Swapping residues in an antibody against a NifU family protein

The target is a NifU family protein from Spirochaetales: MADNIEKSVIDAINAIRPALQNDGGDIEFINYDAESKNAHVKLVGACAGCPMSQLTLTNGVQRYIRETVDPEITVINDNQI

The starting antibody Fv, with heavy and light chains each numbered sequentially: VH: EVKLVESGGGLVKPGGSLKLSCAASGFTSSLYMESWVRQTADKRLEWVASIITPKTIYYSGSVKGRFTISRDIARNILYLQMSSLRSEDTAMYYCARADVLKWYFEHWGQGTLVTVSS VL: DVVVTQTPLSLPVSLGDQASISCRSSEVVSDFNGETDLEWYLQKPGQSPKLLIYKASNRYPGVPDRFSGSGSGTDFTLKISRVEAEDLGVYYCFDNTEYVHKFGGGTKLEIK

The predicted pose of the binder on its target:
Amino acid sequence: MADNIEKSVIDAINAIRPALQNDGGDIEFINYDAESKNAHVKLVGACAGCPMSQLTLTNGVQRYIRETVDPEITVINDNQI
Amino acid sequence: EVKLVESGGGLVKPGGSLKLSCAASGFTSSLYMESWVRQTADKRLEWVASIITPKTIYYSGSVKGRFTISRDIARNILYLQMSSLRSEDTAMYYCARADVLKWYFEHWGQGTLVTVSS
Amino acid sequence: DVVVTQTPLSLPVSLGDQASISCRSSEVVSDFNGETDLEWYLQKPGQSPKLLIYKASNRYPGVPDRFSGSGSGTDFTLKISRVEAEDLGVYYCFDNTEYVHKFGGGTKLEIK
Repeated sequence: MADNIEKSVIDAINAIRPALQNDGGDIEFINYDAESKNAHVKLVGACAGCPMSQLTLTNGVQRYIRETVDPEITVINDNQI
Repeated sequence: EVKLVESGGGLVKPGGSLKLSCAASGFTSSLYMESWVRQTADKRLEWVASIITPKTIYYSGSVKGRFTISRDIARNILYLQMSSLRSEDTAMYYCARADVLKWYFEHWGQGTLVTVSS
Repeated sequence: DVVVTQTPLSLPVSLGDQASISCRSSEVVSDFNGETDLEWYLQKPGQSPKLLIYKASNRYPGVPDRFSGSGSGTDFTLKISRVEAEDLGVYYCFDNTEYVHKFGGGTKLEIK
């Protein structure tokens, strides 16, 4: 069950990568913690310095994953640290 | 250069059925929330239905059980199958798209008119 | 069920006037991460709706700076600092939070 959720999160992230790549950025899946329902990602490339805030981009990714995979998932951008 | 074009509207009697289409062109390979929004003669707007994936579909309470949203991804066409039509379904039907990172309806078609009348 | 109410329904103005449109939601407008997914659209005569404001206060690219959105929680306002002829039409607020999708009833901006 947890493995199916992680695969679904990875598939969702892969589905949205072209939108980020069109703006010169990308997103990398880091891990999914089933206990916390936290999905860890890194925004890479131009997305680290792009005009749209990293928070707004992360929130857009989170909404996609919540609506397509699990409404309790939180997306955390590890690139901030 | 992006365009959404609705078609399939017309006059239909109460209880009838109609299938609307929305052809998209000029869009890049981004994912969208694809939606139908209708406008009645009094100019009120009502969201009708949205599709993100084949498993993620939403309907307004006013149409749930009577309308079916679907799409042909290869041909880039969005559909709305309407059944058990009533006079209150009379409206201009727009298709609209929101990029899944932005979520606002950036792109709208010009609409297709559906009239449900005896 | 969420109800979104706009006032006024009709707003007659003279060109150059300031205009103010109110939008109230029966529930707090907030997505799961605290952002406010309230939008404003303008429909000019004979056209489809066009996006003006997203996330309560951000102007969509190309929207003149005489348009400003404000508010939080349940109460939102769209202001036009100096109305021009191209601004005439019907304005709609839209609660676009997850699982809501509700338009206000519209406000017709028209010349006195």

All structures and binding effects here come from computation, not experiment.

Q: What do light N96D and E98P do to the starting design?

A: They are predicted to weaken binding, so the start remains the running best. Light 96 keeps its backbone hydrogen bond to target R63. Proline rests against target E67, removing a likely repulsion but also the salt bridge to target R66. Neither swap can be blamed alone.

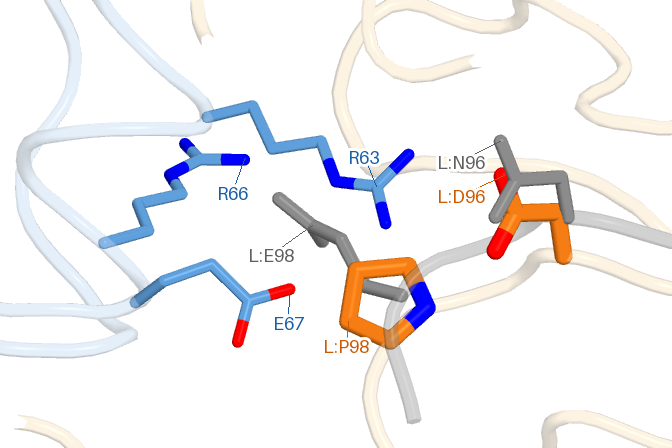
Light E98P and N96D near target R63, R66 and E67, with old side chains gray, new ones orange and target residues blue. Each close-up shows one of several predicted models, with close polar atoms joined by dashes; a bond that most other predictions lack is treated as absent in the text.

Q: What about heavy S29Y, L31S and W103F with light E98P?

A: The modelled interaction gets stronger, making this mutant the running best. Where serine only grazed target P18, tyrosine covers P18, A19 and N22, plausibly a useful gain in buried surface. Heavy S31 trades leucine's packing for a hydrogen bond to the target A15 backbone. Heavy F103 loses tryptophan's bond to target G60 but still lies against R63, Y64 and E67. Light E98P, present in both mutants so far, is evidently tolerable in this company.

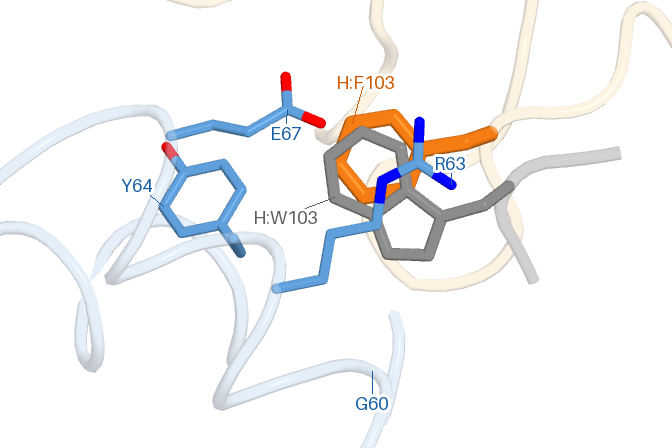
Heavy W103F with target G60, R63, Y64 and E67.

Q: How do heavy T53Q and light N33S fare?

A: This mutant is less likely to bind, by the model, and is dropped. Heavy 53 loses its packing against target T68. The shorter light S33 still bonds to target Q62 but gives up the N59 backbone bond and R63 contact. Either loss could matter.

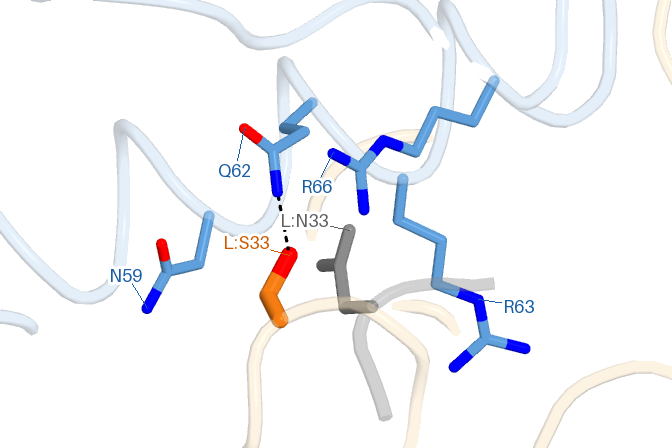
Light N33S with target N59, Q62, R63 and R66.

Q: What follows from heavy D99K with light N96L and P98L?

A: Predicted binding weakens sharply. Light L98 only skims target E67, which heavy F103 also releases, while light 96 retains its backbone bond. Heavy 99 hardly met the target to begin with. These modest changes do not explain so large a drop.

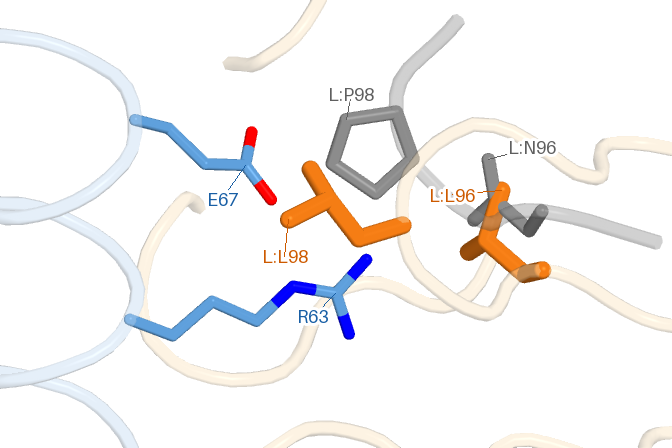
Light P98L and N96L with target R63 and E67.

Q: Suppose the heavy chain takes Y29S, S31F, T56N and D99L?

A: The modelled interaction becomes much weaker. Serine cannot cover target P18 and A19 as tyrosine did, and heavy F31 exchanges a backbone hydrogen bond for packing against target A15, I16 and Y64. Heavy N56 still meets target T68; heavy L99 has no steady partner. Undoing the tyrosine and serine pairing is a plausible cause.

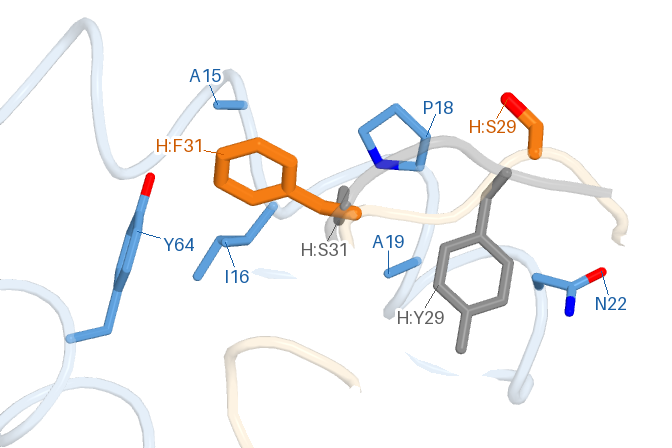
Heavy S31F and Y29S with target A15, I16, P18, A19, N22 and Y64.

Q: What is the effect of heavy I52L and T53S?

A: They are predicted to boost binding, and both enter the running best. Leucine meets the same target residues as isoleucine, Y64, E67 and T68, while serine largely withdraws from T68. Heavy S31 gains contact with target A19. Removing branches near the backbone may ease the fit, though the contacts offer little explanation.

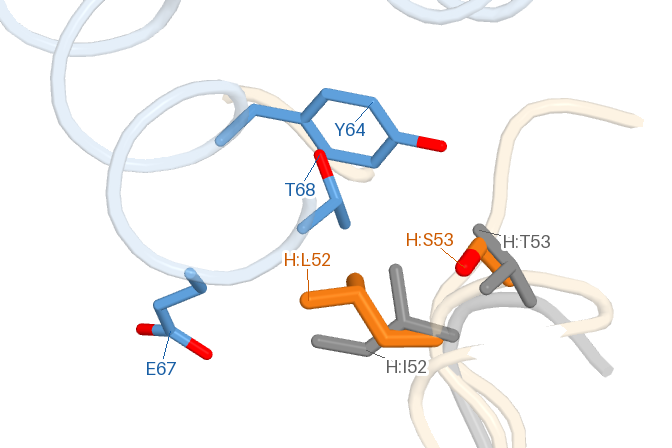
Heavy I52L and T53S with target Y64, E67 and T68.

Q: How about heavy T28Y, Y29F and F103N with light P98W?

A: By the model, this mutant is far less likely to bind. Heavy 28 loses its hydrogen bond to target N22, and heavy F29 misses A19. Small, polar heavy N103 retains target R63 but not Y64 or E67, and light W98 scarcely reaches E67. The damage is probably cumulative.

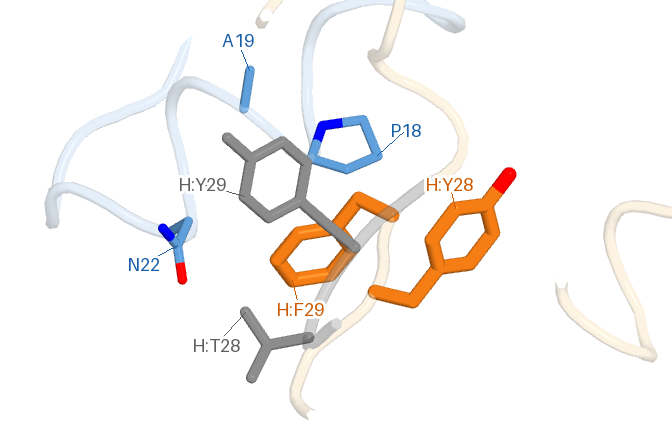
Heavy Y29F and T28Y with target P18, A19 and N22.

Q: What happens with heavy T56L and Y58I?

A: Binding is predicted to diminish, and the running best stands. The pose shifts, with leucine reaching target A12 as well as T68. Isoleucine touches target E67 but cannot replace tyrosine's hydrogen bond to it. Extra nonpolar contact seems a poor exchange for that bond and heavy L52's lost hold on E67 and T68.

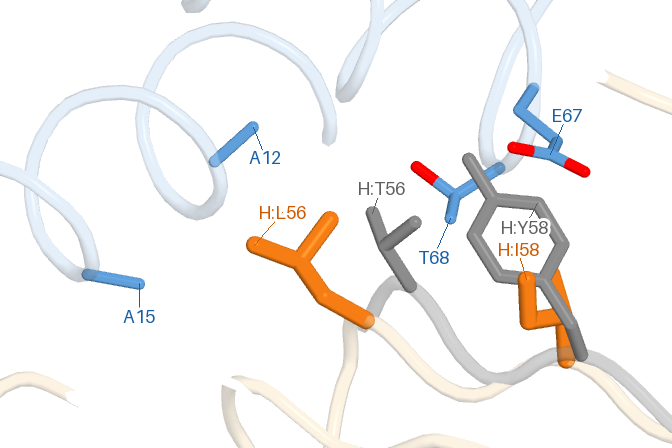
Heavy T56L and Y58I with target A12, A15, E67 and T68, the old binder overlaid on the new pose.

Q: What do heavy V100H and light D31Y bring?

A: They bring a large predicted loss of binding. The antibody repositions, and heavy 100 leaves target I16 and Y64 to hydrogen-bond with D23. Light Y31 reaches target R66 and P71 but forfeits aspartate's salt bridge to R63. A hydrophobic anchor and a charge pair vanish together, which likely outweighs the new contacts.

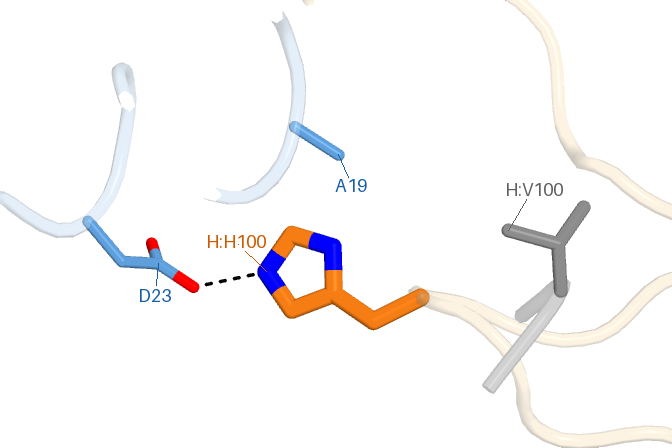
Heavy V100H with target A19 and D23, the old binder overlaid on the new pose.

Q: And light N33Q with D37Y?

A: Predicted binding is essentially unchanged, so the running best stays. Glutamine keeps the bond to target Q62, and light E35 picks up one to N59. Tyrosine replaces a salt bridge to target R63 with packing, suggesting that this particular charge pair can be traded away.

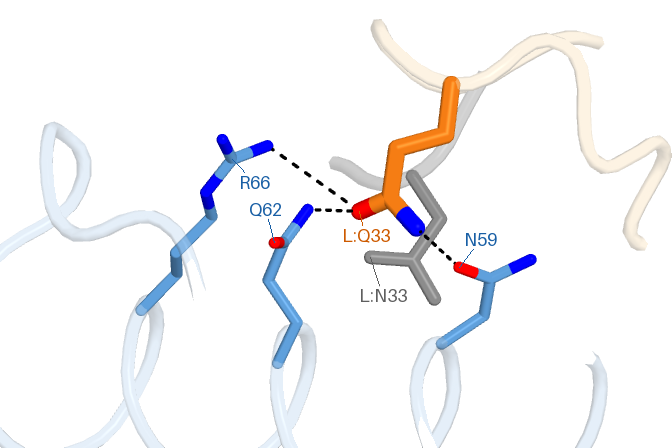
Light N33Q with target N59, Q62 and R66, the old binder overlaid on the new pose.

Q: How do heavy Y29L and F103W combine with light F32R and N33F?

A: The modelled interaction gets far weaker. Heavy L29 loses the target P18, A19 and N22 patch, and heavy W103 misses Y64. Light R32 forms a salt bridge with target E67 but drops the R66 backbone bond, while light F33 has no polar side chain for N59 or Q62. The new salt bridge apparently cannot compensate.

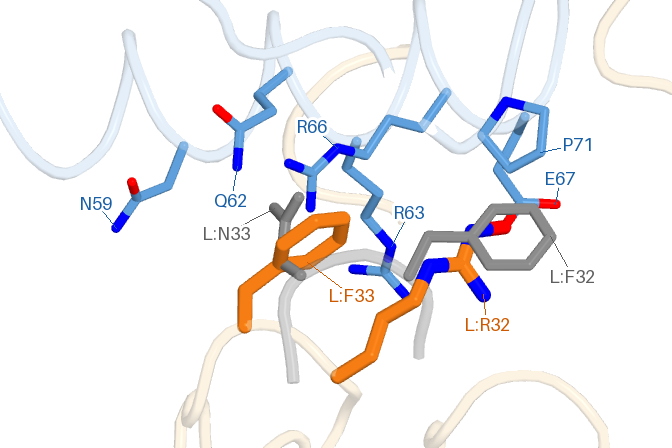
Light N33F and F32R with target N59, Q62, R63, R66, E67 and P71.

Q: What comes of heavy S53T, T56P, V100L and F103R?

A: They are predicted to weaken binding greatly. Heavy T53 gains a backbone bond to target Y64, heavy P56 moves from T68 to E67, and heavy L100 keeps valine's partners. Arginine at heavy 103 pairs with target E67 but sits near positive R63 and abandons Y64, making it a reasonable suspect.

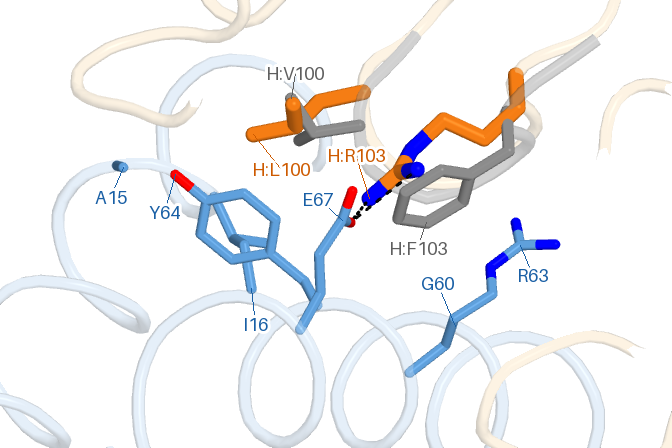
Heavy F103R and V100L with target A15, I16, G60, R63, Y64 and E67.

Q: What if heavy D99E, V100S and L101M accompany light N33S?

A: The mutant is much less likely to bind, by the model. In a shifted pose, heavy S100 leaves target I16 and Y64 for M52, and heavy M101 loses A19 and L20. Heavy E99 finds no partner, and light S33 exchanges its bond to target N59 for one to R66. Disturbed hydrophobic packing probably contributes.

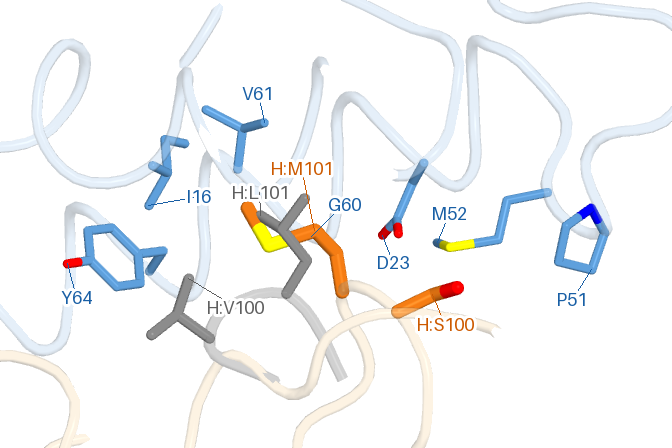
Heavy L101M and V100S with target I16, D23, P51, M52, G60, V61 and Y64.

Q: What results from heavy D99N with light S30K and Y99G?

A: The swaps are predicted to diminish binding and are discarded. Heavy 99 still only brushes target A19, and neither light position steadily meets the target. Heavy F103 loses target E67, so an indirect effect is possible, but the cause is unclear.

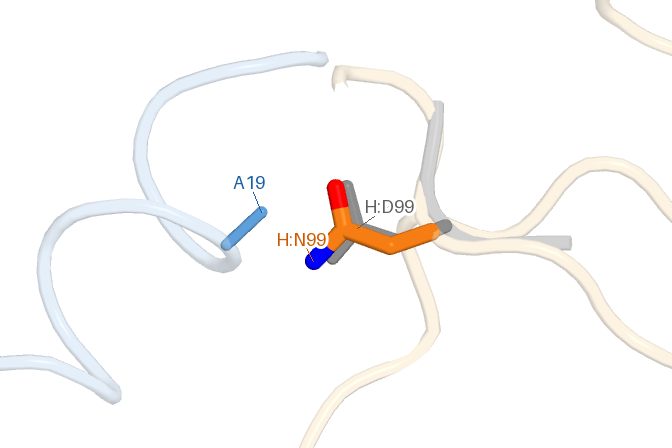
Heavy D99N with target A19.

Q: How do heavy S31D and light F32M compare with the running best?

A: The modelled interaction gets weaker. Aspartate, unable to donate serine's hydrogen bond to the target A15 backbone, lies against P18 instead. Methionine moves from target R66, E67 and P71 to N59 and R63. Losing the bond to A15 or light 32's backbone bond to R66 could account for it.

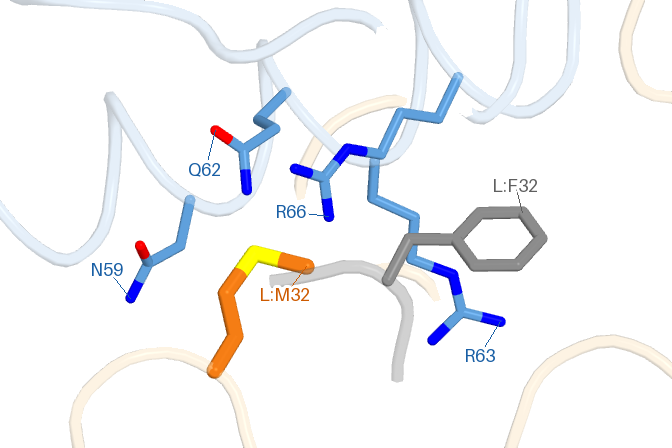
Light F32M with target N59, Q62, R63 and R66, the old binder overlaid on the new pose.

Q: What about heavy M33I with light F32T and Y99G?

A: This combination is predicted to strengthen binding and becomes the running best. Threonine gives up target E67 and P71 but keeps the R66 packing and backbone bond, so a ring seems unnecessary. Heavy S31 adds a bond to the target A19 backbone, and heavy L52 trades packing against Y64 for a backbone bond. The other swaps make no steady target contact, and may act through loop shape; none is isolated.

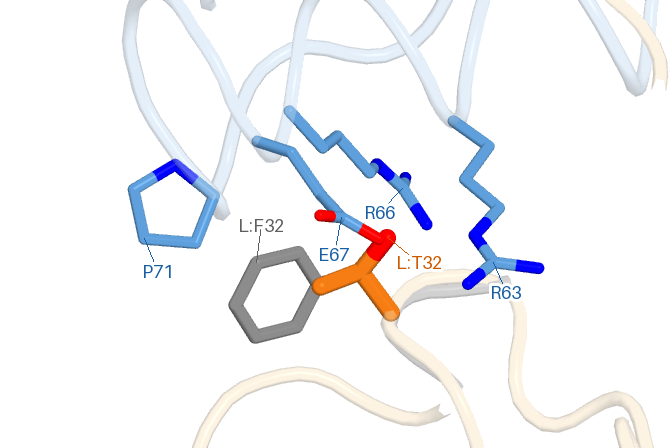
Light F32T with target R63, R66, E67 and P71.

Q: What do heavy Y29D and S31Y do?

A: They make binding less likely, by the model, and are not kept. Aspartate only skims target P18 and N22, while heavy Y31 touches A15 without serine's backbone bonds. Moving the ring from heavy 29 to 31 appears to suit neither site.

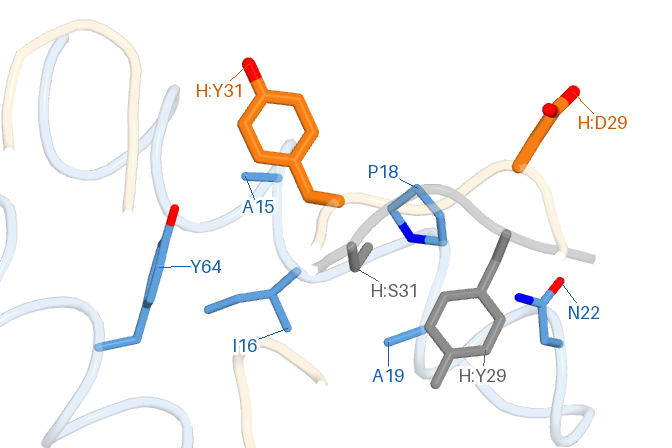
Heavy S31Y and Y29D with target A15, I16, P18, A19, N22 and Y64.

The overall best carries heavy S29Y, L31S, M33I, I52L, T53S and W103F with light F32T, E98P and Y99G. It is predicted to bind far more strongly than the start, with a confidently modelled interface.

Its sequence is: VH: EVKLVESGGGLVKPGGSLKLSCAASGFTYSSYIESWVRQTADKRLEWVASILSPKTIYYSGSVKGRFTISRDIARNILYLQMSSLRSEDTAMYYCARADVLKFYFEHWGQGTLVTVSS VL: DVVVTQTPLSLPVSLGDQASISCRSSEVVSDTNGETDLEWYLQKPGQSPKLLIYKASNRYPGVPDRFSGSGSGTDFTLKISRVEAEDLGVYYCFDNTPGVHKFGGGTKLEIK

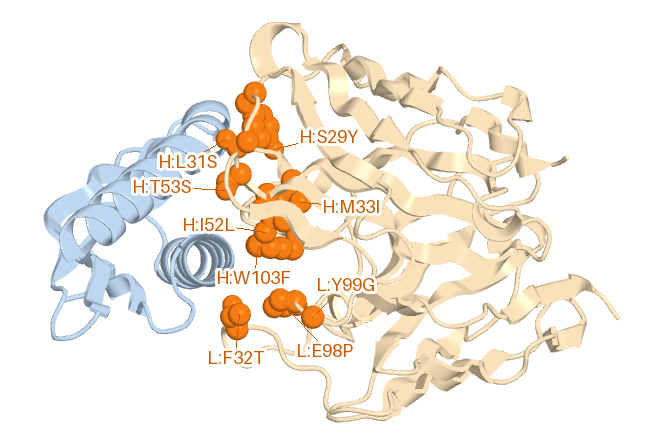
The whole final complex, with the target pale blue, the binder pale orange and side chains that differ from the start as orange spheres.

Since every mutant combines swaps, preferences at single positions are inferences. The predictions favor tyrosine at heavy 29 over target P18, A19 and N22, flanked by heavy T28 bonding to N22 and a small hydrogen-bond donor at heavy 31 facing the A15 and A19 backbone. They favor a nonpolar center of heavy V100, L101 and F103 against target I16, L20, V61 and Y64, with heavy L52, T56 and Y58 holding E67 and T68.

On the light chain, they favor aspartate at 31 for target R63, backbone bonds from 32 to R66 and from 96 to R63, and an amide at 33 for N59 and Q62. Light D37 appears more negotiable. The predictions argue against bulky or acidic residues at heavy 31, losing the tyrosine at heavy 29, polar or charged residues at heavy 100 and 103, and replacing heavy D99, despite its minimal contact with the target.